The target was the ribonuclease VapC from an Armatimonadota bacterium, represented by this sequence: MSQNEFILDSYAMLVFLQKEPGYGRVEALLKRAMSGEVKLHISAINMAEVQYYVIRRGRDAAKILAALEALPFRVESADSYIPAAVELKAKYGIPLPDCFAAAVAQDLKCPLVTGDREFRKLGEAVTVEWLR

The starting binder was a nanobody, numbered here sequentially along its chain: QVQLQESGGGSVQAGGSLKLSCAASGRTFSKYAIGWFRQAPGQDREFVATIFPDGGTYYADSVKGRFTISRDNAKNTGYLQMNSLKPEDTAVYYCAANDLGGSELPFLFVYWGQGTQVTVSS

Structure prediction before any mutation:
């Protein structure tokens, strides 16, 4: 198996930040990305959701936000994905931020790493690597 | 609060070596993961290497075999030995650290130094 690119959404990042079930898989992906073995992507919209969560929690927010910027992600611009995300929203009815994650996954033809059950509605439209 | 100060930067010809140091103040280093990052003009900050308290190390593929990260906990100092330097290694090098509190997460470097310039001329 030589899959070397993955999309993470806000669910996956929050699993990592909160050490929830599935943490170990996200940690393993981050280790491989730090070494250069894999490329990790996240939509700018989903990164915004993560940053909002960090700000809401308050404690050490500025430090944690700075640390997030150093993680080995390619942050995918929202602007270029609007048409695809809107089509996914219209067709499947999942929340718009999830549509951006799915649009990136479709474009890059790589798995979306998540545990958010909304993505089940996409069926085979996106390959999902489910976190437990 | 931990404060980090890099030193050892400078100019060197391609093929040369430099050793960067990262001195910590405010807390002991022994419980921290130490990381080195670099940023060239007009580029995003790039991971270089990390060393964890248990001795585990990780390197970016672009520096494997040329750079060695180490630490001296008695001196509260981390090191980056850089050999076989190339012009593309030219950047500001930053030392970073994360702590090992109960909520501490690997790869979330929350403390950062001011940076030291490394210039490699061809």
């Amino acid at each position: 198996m030589s899959q070397n690119e993955f999309i993470l959404d806000s669910y996956a990042m929050l699993v990592f930040l909160q050490k929830e079930p599935g943490y170990g898989r996200v940690e393993a992906l981050l280790k491989r990305a730090m070494s250069g073995e894999v490329k990790l992507h996240i939509s700018a919209i989903n990164m915004a959701e993560v940053q909002y969560y960090v700000i809401r929690r308050g404690r050490d927010a500025a430090k944690i936000l700075a640390a997030l910027e150093a993680l080995p992600f390619r942050v995918e611009s929202a602007d270029s994905y609007i048409p695809a995300a809107v089509e996914l929203k219209a067709k499947y009815g999942i929340p718009l931020p999830d549509c951006f994650a799915a649009a990136v996954a479709q474009d890059l033809k790589c798995p979306l790493v998540t545990g958010d059950r909304e993505f089940r509605k996409l069926g085979e439209a996106v390959t999902v690597e489910w976190l437990r | 609060q931990v404060q980090l100060q890099e030193s050892g930067g400078g100019s060197v010809q391609a093929g040369g070596s430099l050793k960067l140091s990262c001195a910590a103040s405010g807390r002991t280093f022994s419980k921290y993961a130490i990381g080195w990052f670099r940023q060239a003009p007009g580029q995003d900050r790039e991971f270089v290497a990390t060393i964890f308290p248990d001795g585990g190390t990780y390197y970016a593929d672009s520096v494997k075999g040329r750079f060695t990260i180490s630490r001296d906990n008695a001196k509260n100092t981390g090191y980056l030995q850089m050999n076989s330097l190339k012009p593309e290694d030219t950047a500001v090098y930053y030392c970073a650290a994360n702590d090992l509190g109960g909520s501490e997460l690997p790869f979330l470097f929350v403390y950062w130094g001011q940076g030291t310039q490394v210039t490699v001329s061809s």

All structures and all effects on binding were computed, and none was measured.

The first mutant carried P106A, in the binder's CDR3. The starting design could not be placed reliably on the target, so Pro106 had no assignable contacts. The mutant's predicted affinity fell below that of the starting design, which remained the current lead. Ala106 could not be placed either. Alanine frees a backbone that proline restrains and may have loosened the loop, although there were no contacts to support this reading.

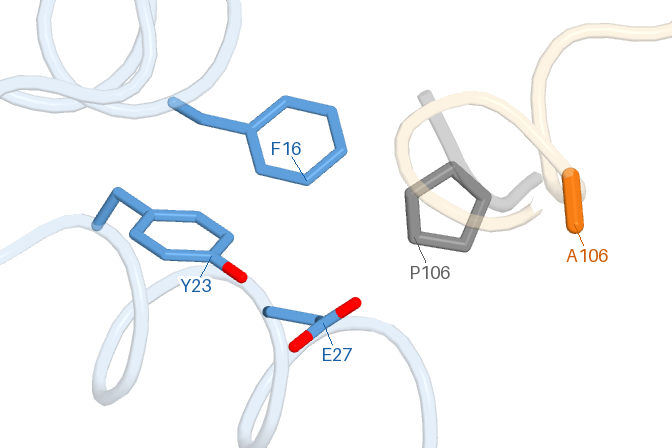
The P106A change near target Phe16, Tyr23 and Glu27, with the old side chain in gray, the new one in orange and target residues in blue. These views use one predicted model apiece and draw its polar contacts as dashes; only those that persist from model to model count as bonds in the text.

The next mutant combined P106D and L108V, at CDR3 positions where neither original residue had a known partner. Relative to the current lead, the pair was predicted to disfavor complex formation, and it was dropped. The binding mode remained undefined. Aspartate introduced a charge and valine shortened a hydrophobic side chain, but their effects could not be separated.

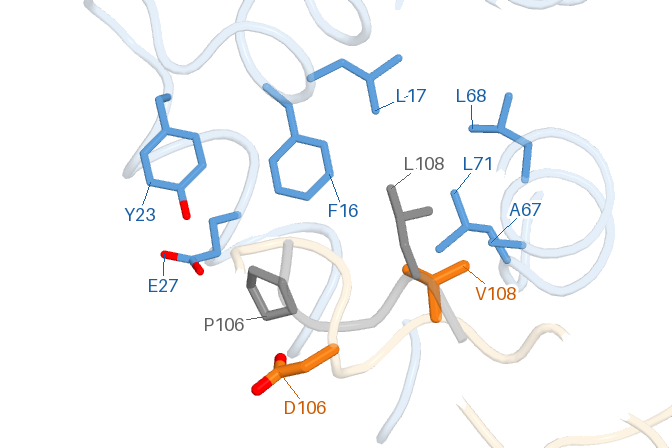
The P106D and L108V changes, with target residues including Phe16, Leu17, Glu27 and Leu68.

P106Y and F109W were then introduced together, with the contacts of Pro106 and Phe109 still unresolved. For this binder, the combination was expected to hinder binding, and it was not kept. The larger aromatic side chains brought no dependable placement on the target, leaving no structural explanation for the result.

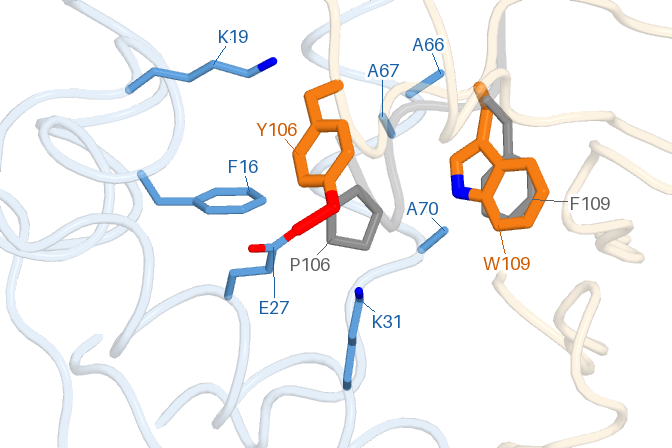
The P106Y and F109W changes, with the old binder laid onto the new pose and target residues including Phe16, Lys19, Glu27 and Ala67.

The CDR3 change L105I exchanged a leucine with no established contacts for its isomer. The mutant's predicted affinity rose above that of the starting design, and it became the current lead. A defined complex now emerged, in which Ile105 rested against the target's helical residues Phe16 and Leu17. Since leucine and isoleucine are similarly hydrophobic, shape was the likely cause. Branching next to the backbone may have steadied the loop or fitted this nonpolar patch more closely.

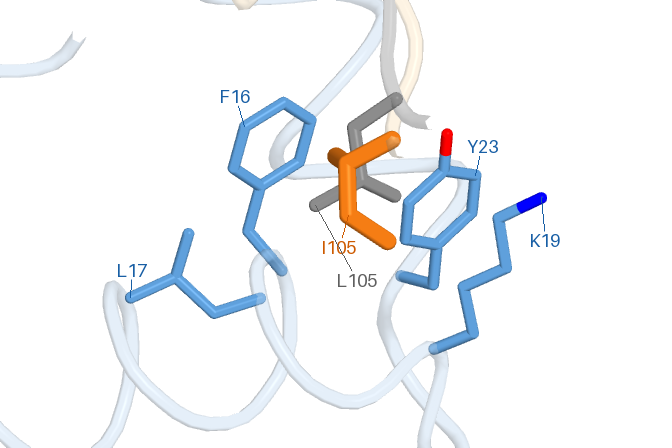
The L105I change beside target Phe16, Leu17, Lys19 and Tyr23.

The following mutant paired Y58L in CDR2 with E104Y in CDR3. Tyr58 had lain against target Lys31 and hydrogen-bonded to its backbone, while Glu104 had only grazed target Lys19. Relative to the current lead, the pair was computed to favor complex formation, and both changes were carried forward. Leu58 lost the hydrogen bond but stayed against Lys31, whose long hydrocarbon stem can suit an aliphatic neighbor. Position 104 gained a backbone hydrogen bond to Lys19, and the binder's Phe107 came into contact with target Leu30. The loop may have settled more snugly, but neither change could be credited alone.

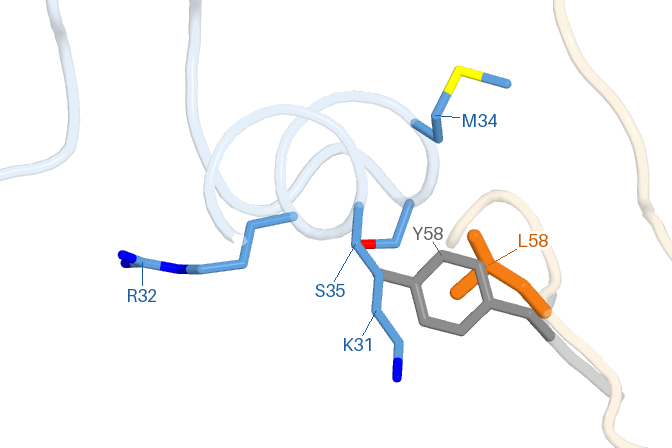
The Y58L change beside target Lys31, Arg32, Met34 and Ser35.

Y104Q and F109E were tested together in CDR3. Tyr104 had supplied the backbone hydrogen bond to target Lys19, and Phe109 had lightly brushed target Met34 and Ala67. For this binder, the pair was predicted to hinder binding severely, and it was rejected. The mutant no longer had a reliable position on the target. A backbone hydrogen bond does not require tyrosine, so a charge beside nonpolar residues at position 109 was the more plausible liability, though the pairing left this open.

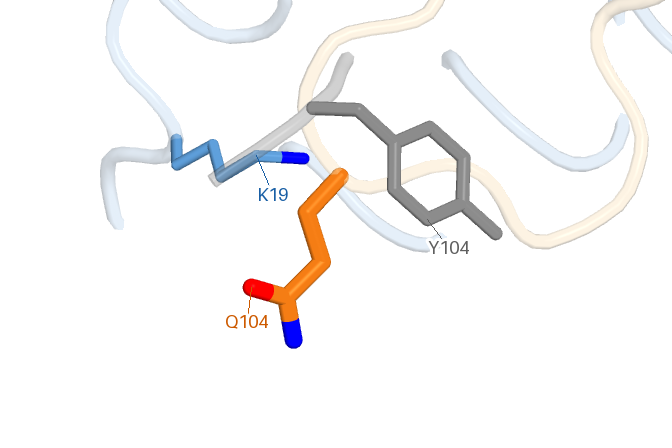
The Y104Q change beside target Lys19.

F107D replaced a CDR3 phenylalanine that had nestled against target Leu30, Lys31 and Met34. The mutant's predicted affinity sank far below that of the current lead, which was retained. No dependable complex was obtained. Aspartate might have seemed a partner for Lys31, but the ring had covered a largely hydrocarbon surface. A short carboxylate probably could not fill that space and would have been costly to strip of water.

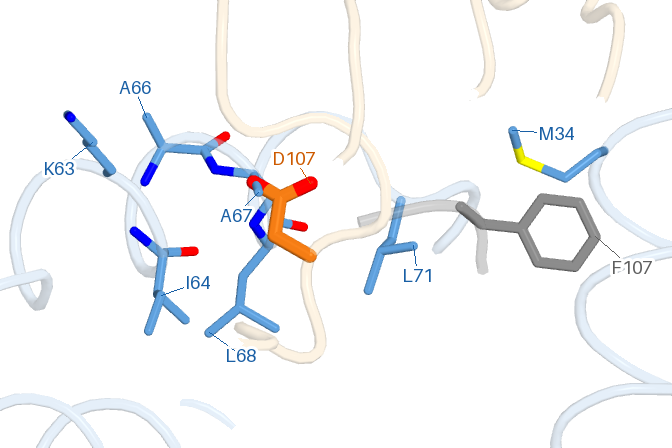
The F107D mutant laid onto the earlier design's pose, with target residues including Met34, Ala67 and Leu71.

P106Y was next examined alone. In the current lead, Pro106 made only glancing contact with target Phe16, Tyr23 and Glu27. The change was predicted to disfavor complex formation strongly and was discarded. Tyr106 lay against target Lys19, but the binder shifted. Its Gln1 lost a hydrogen bond to target Lys63, Tyr104 lost the backbone bond to Lys19, and Ile105 left target Leu17. Together with the earlier alanine and aspartate mutants, this suggested that proline mattered by shaping the loop and positioning its neighbors.

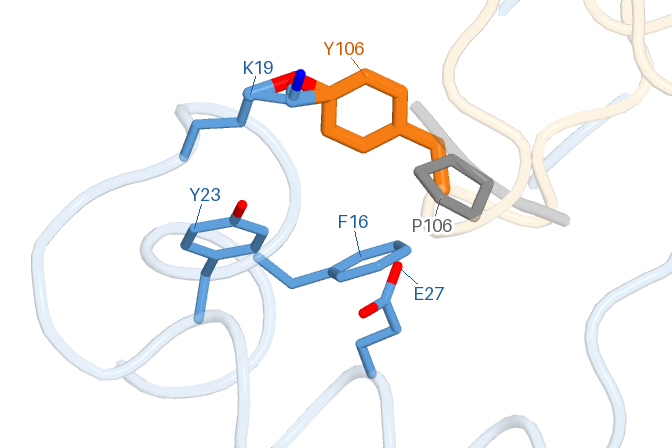
The P106Y change among target Phe16, Lys19, Tyr23 and Glu27.

V110I lengthened a CDR3 side chain that had leaned on target Lys63. For this binder, the change was predicted to be roughly neutral, and valine was kept. Ile110 met the same lysine, while the binder's Leu108 gained contact with target Leu68. Either branched side chain apparently sufficed against Lys63, and the additional contact brought no evident benefit.

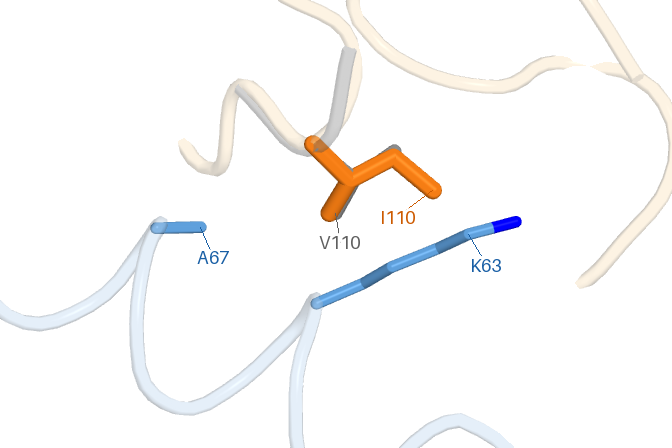
The V110I change beside target Lys63 and Ala67.

F52Y added a hydroxyl group to a CDR2 residue that had no persistent contact with the target. The mutant's predicted affinity stayed about level with that of the current lead, and the change was not adopted. Tyr52 likewise found no lasting partner, so the hydroxyl presumably had little to gain or disturb.

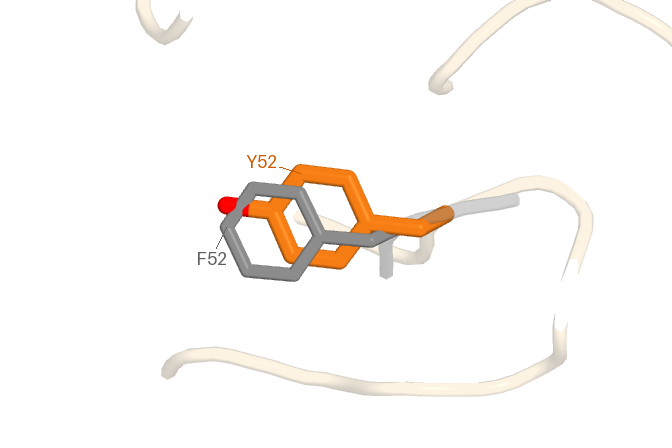
The F52Y change, with no target residue close enough to be drawn.

Another CDR3 mutant combined Y104E with L108S. Tyr104 had formed the backbone hydrogen bond to target Lys19, and Leu108 had sat against target Leu17 and Ala67. Relative to the current lead, the pair was computed to disfavor complex formation heavily, and it was set aside. The binder could no longer be positioned with confidence. Small, polar serine would probably have left the hydrophobic surface beneath Leu108 uncovered, although this mutant alone could not exclude a contribution from the glutamate.

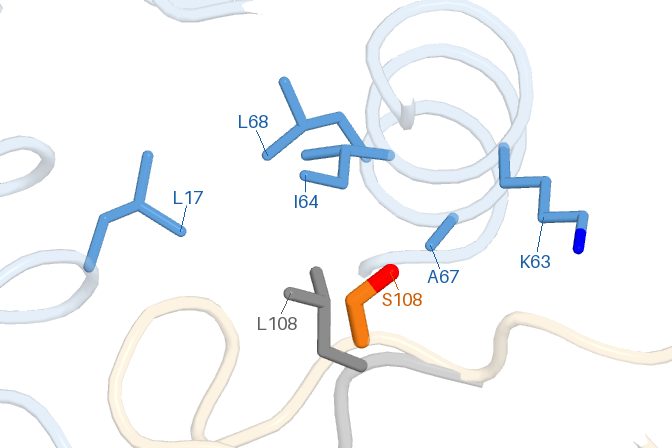
The L108S change laid onto the earlier design's pose, with target residues including Leu17, Ala67 and Leu68.

F109I exchanged an aromatic side chain for an aliphatic one at a CDR3 position that had only skimmed target Met34 and Ala67. For this binder, the change was expected to hinder binding greatly, and phenylalanine was retained. The defined binding mode disappeared, a result that such light contacts did not explain. The ring may instead have supported the loop's own conformation. Hydrophobicity alone was evidently insufficient, and the loss of this phenylalanine might also have accounted for the earlier result with F109E.

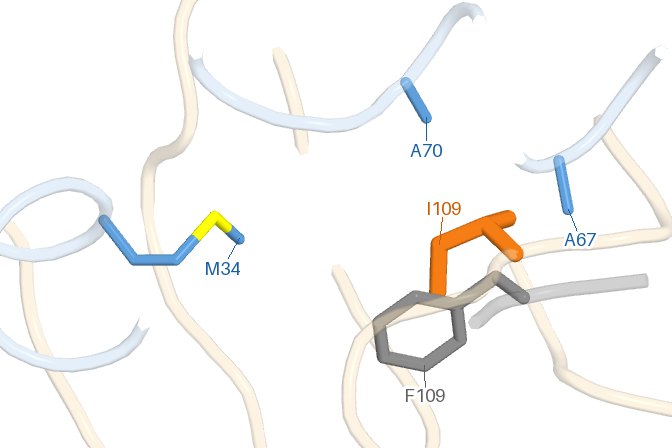
The F109I change near target Met34, Ala67 and Ala70.

Y104E was then paired with I105V. Tyr104 had held the backbone hydrogen bond to target Lys19, and Ile105 had covered target Phe16 and Leu17. The mutant's predicted affinity exceeded that of the current lead, and it took over with both changes. The restored Glu104 lost the hydrogen bond and only grazed Lys19. Val105, however, kept Phe16 and Leu17 and also reached target Lys19 and Tyr23. Elsewhere, the binder's Pro106 settled onto target Phe16, and its Leu108 reached target Leu71. The smaller branched residue may have let the loop sit closer, although neither change was isolated. The tolerance of glutamate here pointed to L108S as the likelier cause of the earlier paired loss.

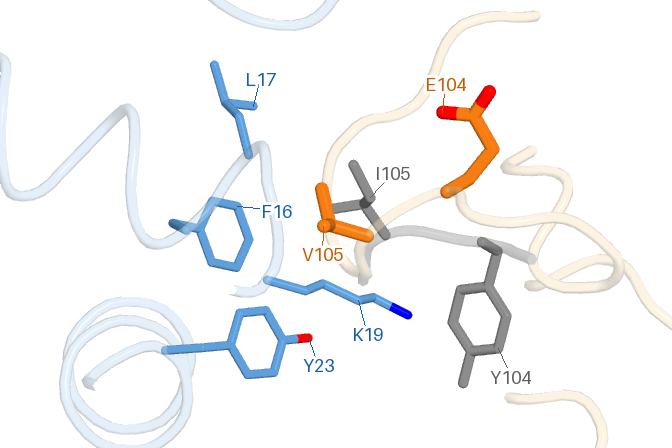
The Y104E and I105V changes beside target Phe16, Leu17, Lys19 and Tyr23.

V105H and V110Q were introduced together in CDR3. Val105 had fitted among target Phe16, Leu17, Lys19 and Tyr23, and Val110 had rested on target Lys63. Relative to the current lead, the pair was predicted to disfavor complex formation sharply, and it was not retained. No trustworthy placement remained. Both changes put a larger, more polar side chain in place of a compact hydrophobic one, and either could have unseated the loop.

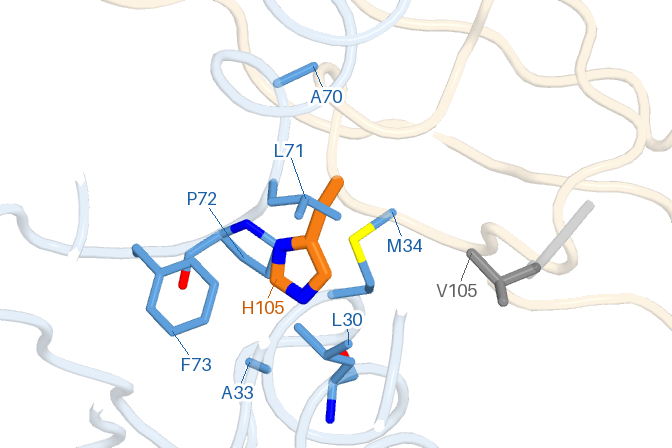
The V105H change laid onto the earlier design's pose, with target residues including Leu30, Met34, Leu71 and Phe73.

A further CDR3 mutant carried F107W and F109V. Phe107 had lain across target Leu30, Lys31 and Met34, while Phe109 had marginal contact with target Met34 and Ala67. For this binder, the pair was predicted to hinder binding severely, and the current lead stood. The complex again became indeterminate. Tryptophan may have been too bulky, but valine at position 109 resembled the isoleucine that had been poorly tolerated alone, so the effect of F107W remained uncertain.

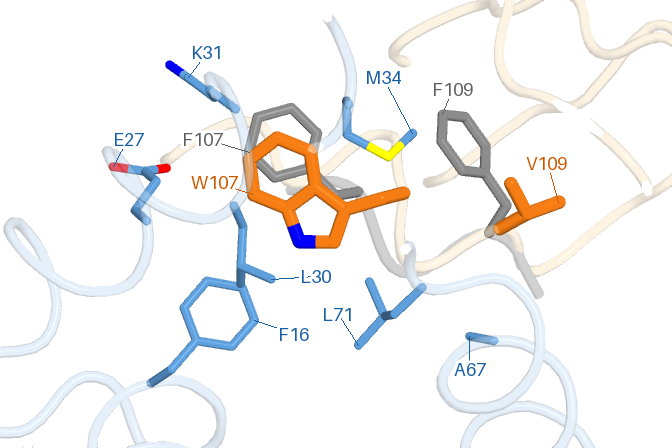
The F107W and F109V changes, with target residues including Leu30, Lys31, Met34 and Ala67.

The best design overall was the mutant obtained with Y104E and I105V, which had this sequence: QVQLQESGGGSVQAGGSLKLSCAASGRTFSKYAIGWFRQAPGQDREFVATIFPDGGTLYADSVKGRFTISRDNAKNTGYLQMNSLKPEDTAVYYCAANDLGGSEVPFLFVYWGQGTQVTVSS

Because position 104 had returned to glutamate, it differed from the start only by Y58L and L105V. It was nevertheless predicted to bind far better, through a confidently modelled interface.

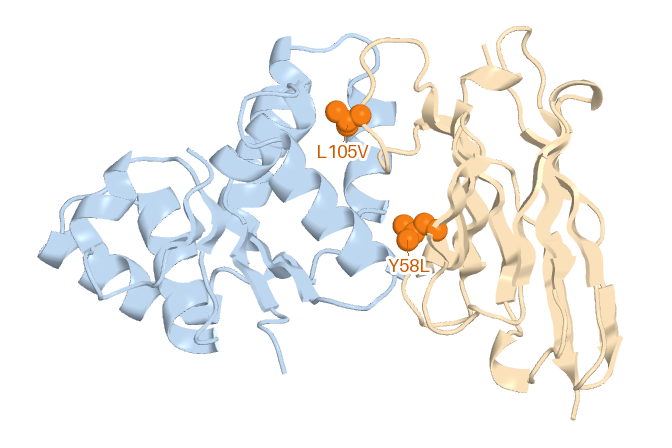
The whole final complex, with the target in pale blue, the binder in pale orange and the side chains that differ from the start as orange spheres.

Taken together, the predictions favored a binder that covered the target's largely helical surface with closely fitted hydrophobic side chains, chiefly from CDR3. Position 105 called for a compact, branched residue against target Phe16, Leu17, Lys19 and Tyr23, and position 106 for proline against Phe16 and Glu27. Phenylalanine suited position 107, over Leu30, Lys31 and Met34, and leucine suited position 108, against Leu17, Ala67, Leu68 and Leu71. Phe109 was best preserved despite its slight contact, whereas position 110 accepted valine or isoleucine against Lys63. Outside CDR3, the binder's Leu58 met target Lys31 and Met34. The framework also took part, although it was never varied: Phe47 lay on target Met34, Phe37 and Trp112 lay on target Ala70, and Asp61 formed a backbone-to-backbone hydrogen bond with target Ser35. The predictions argued against replacing Pro106 or Phe109 and against placing charged or polar side chains in the binder's hydrophobic stretch from 105 to 110, even where a target lysine was nearby.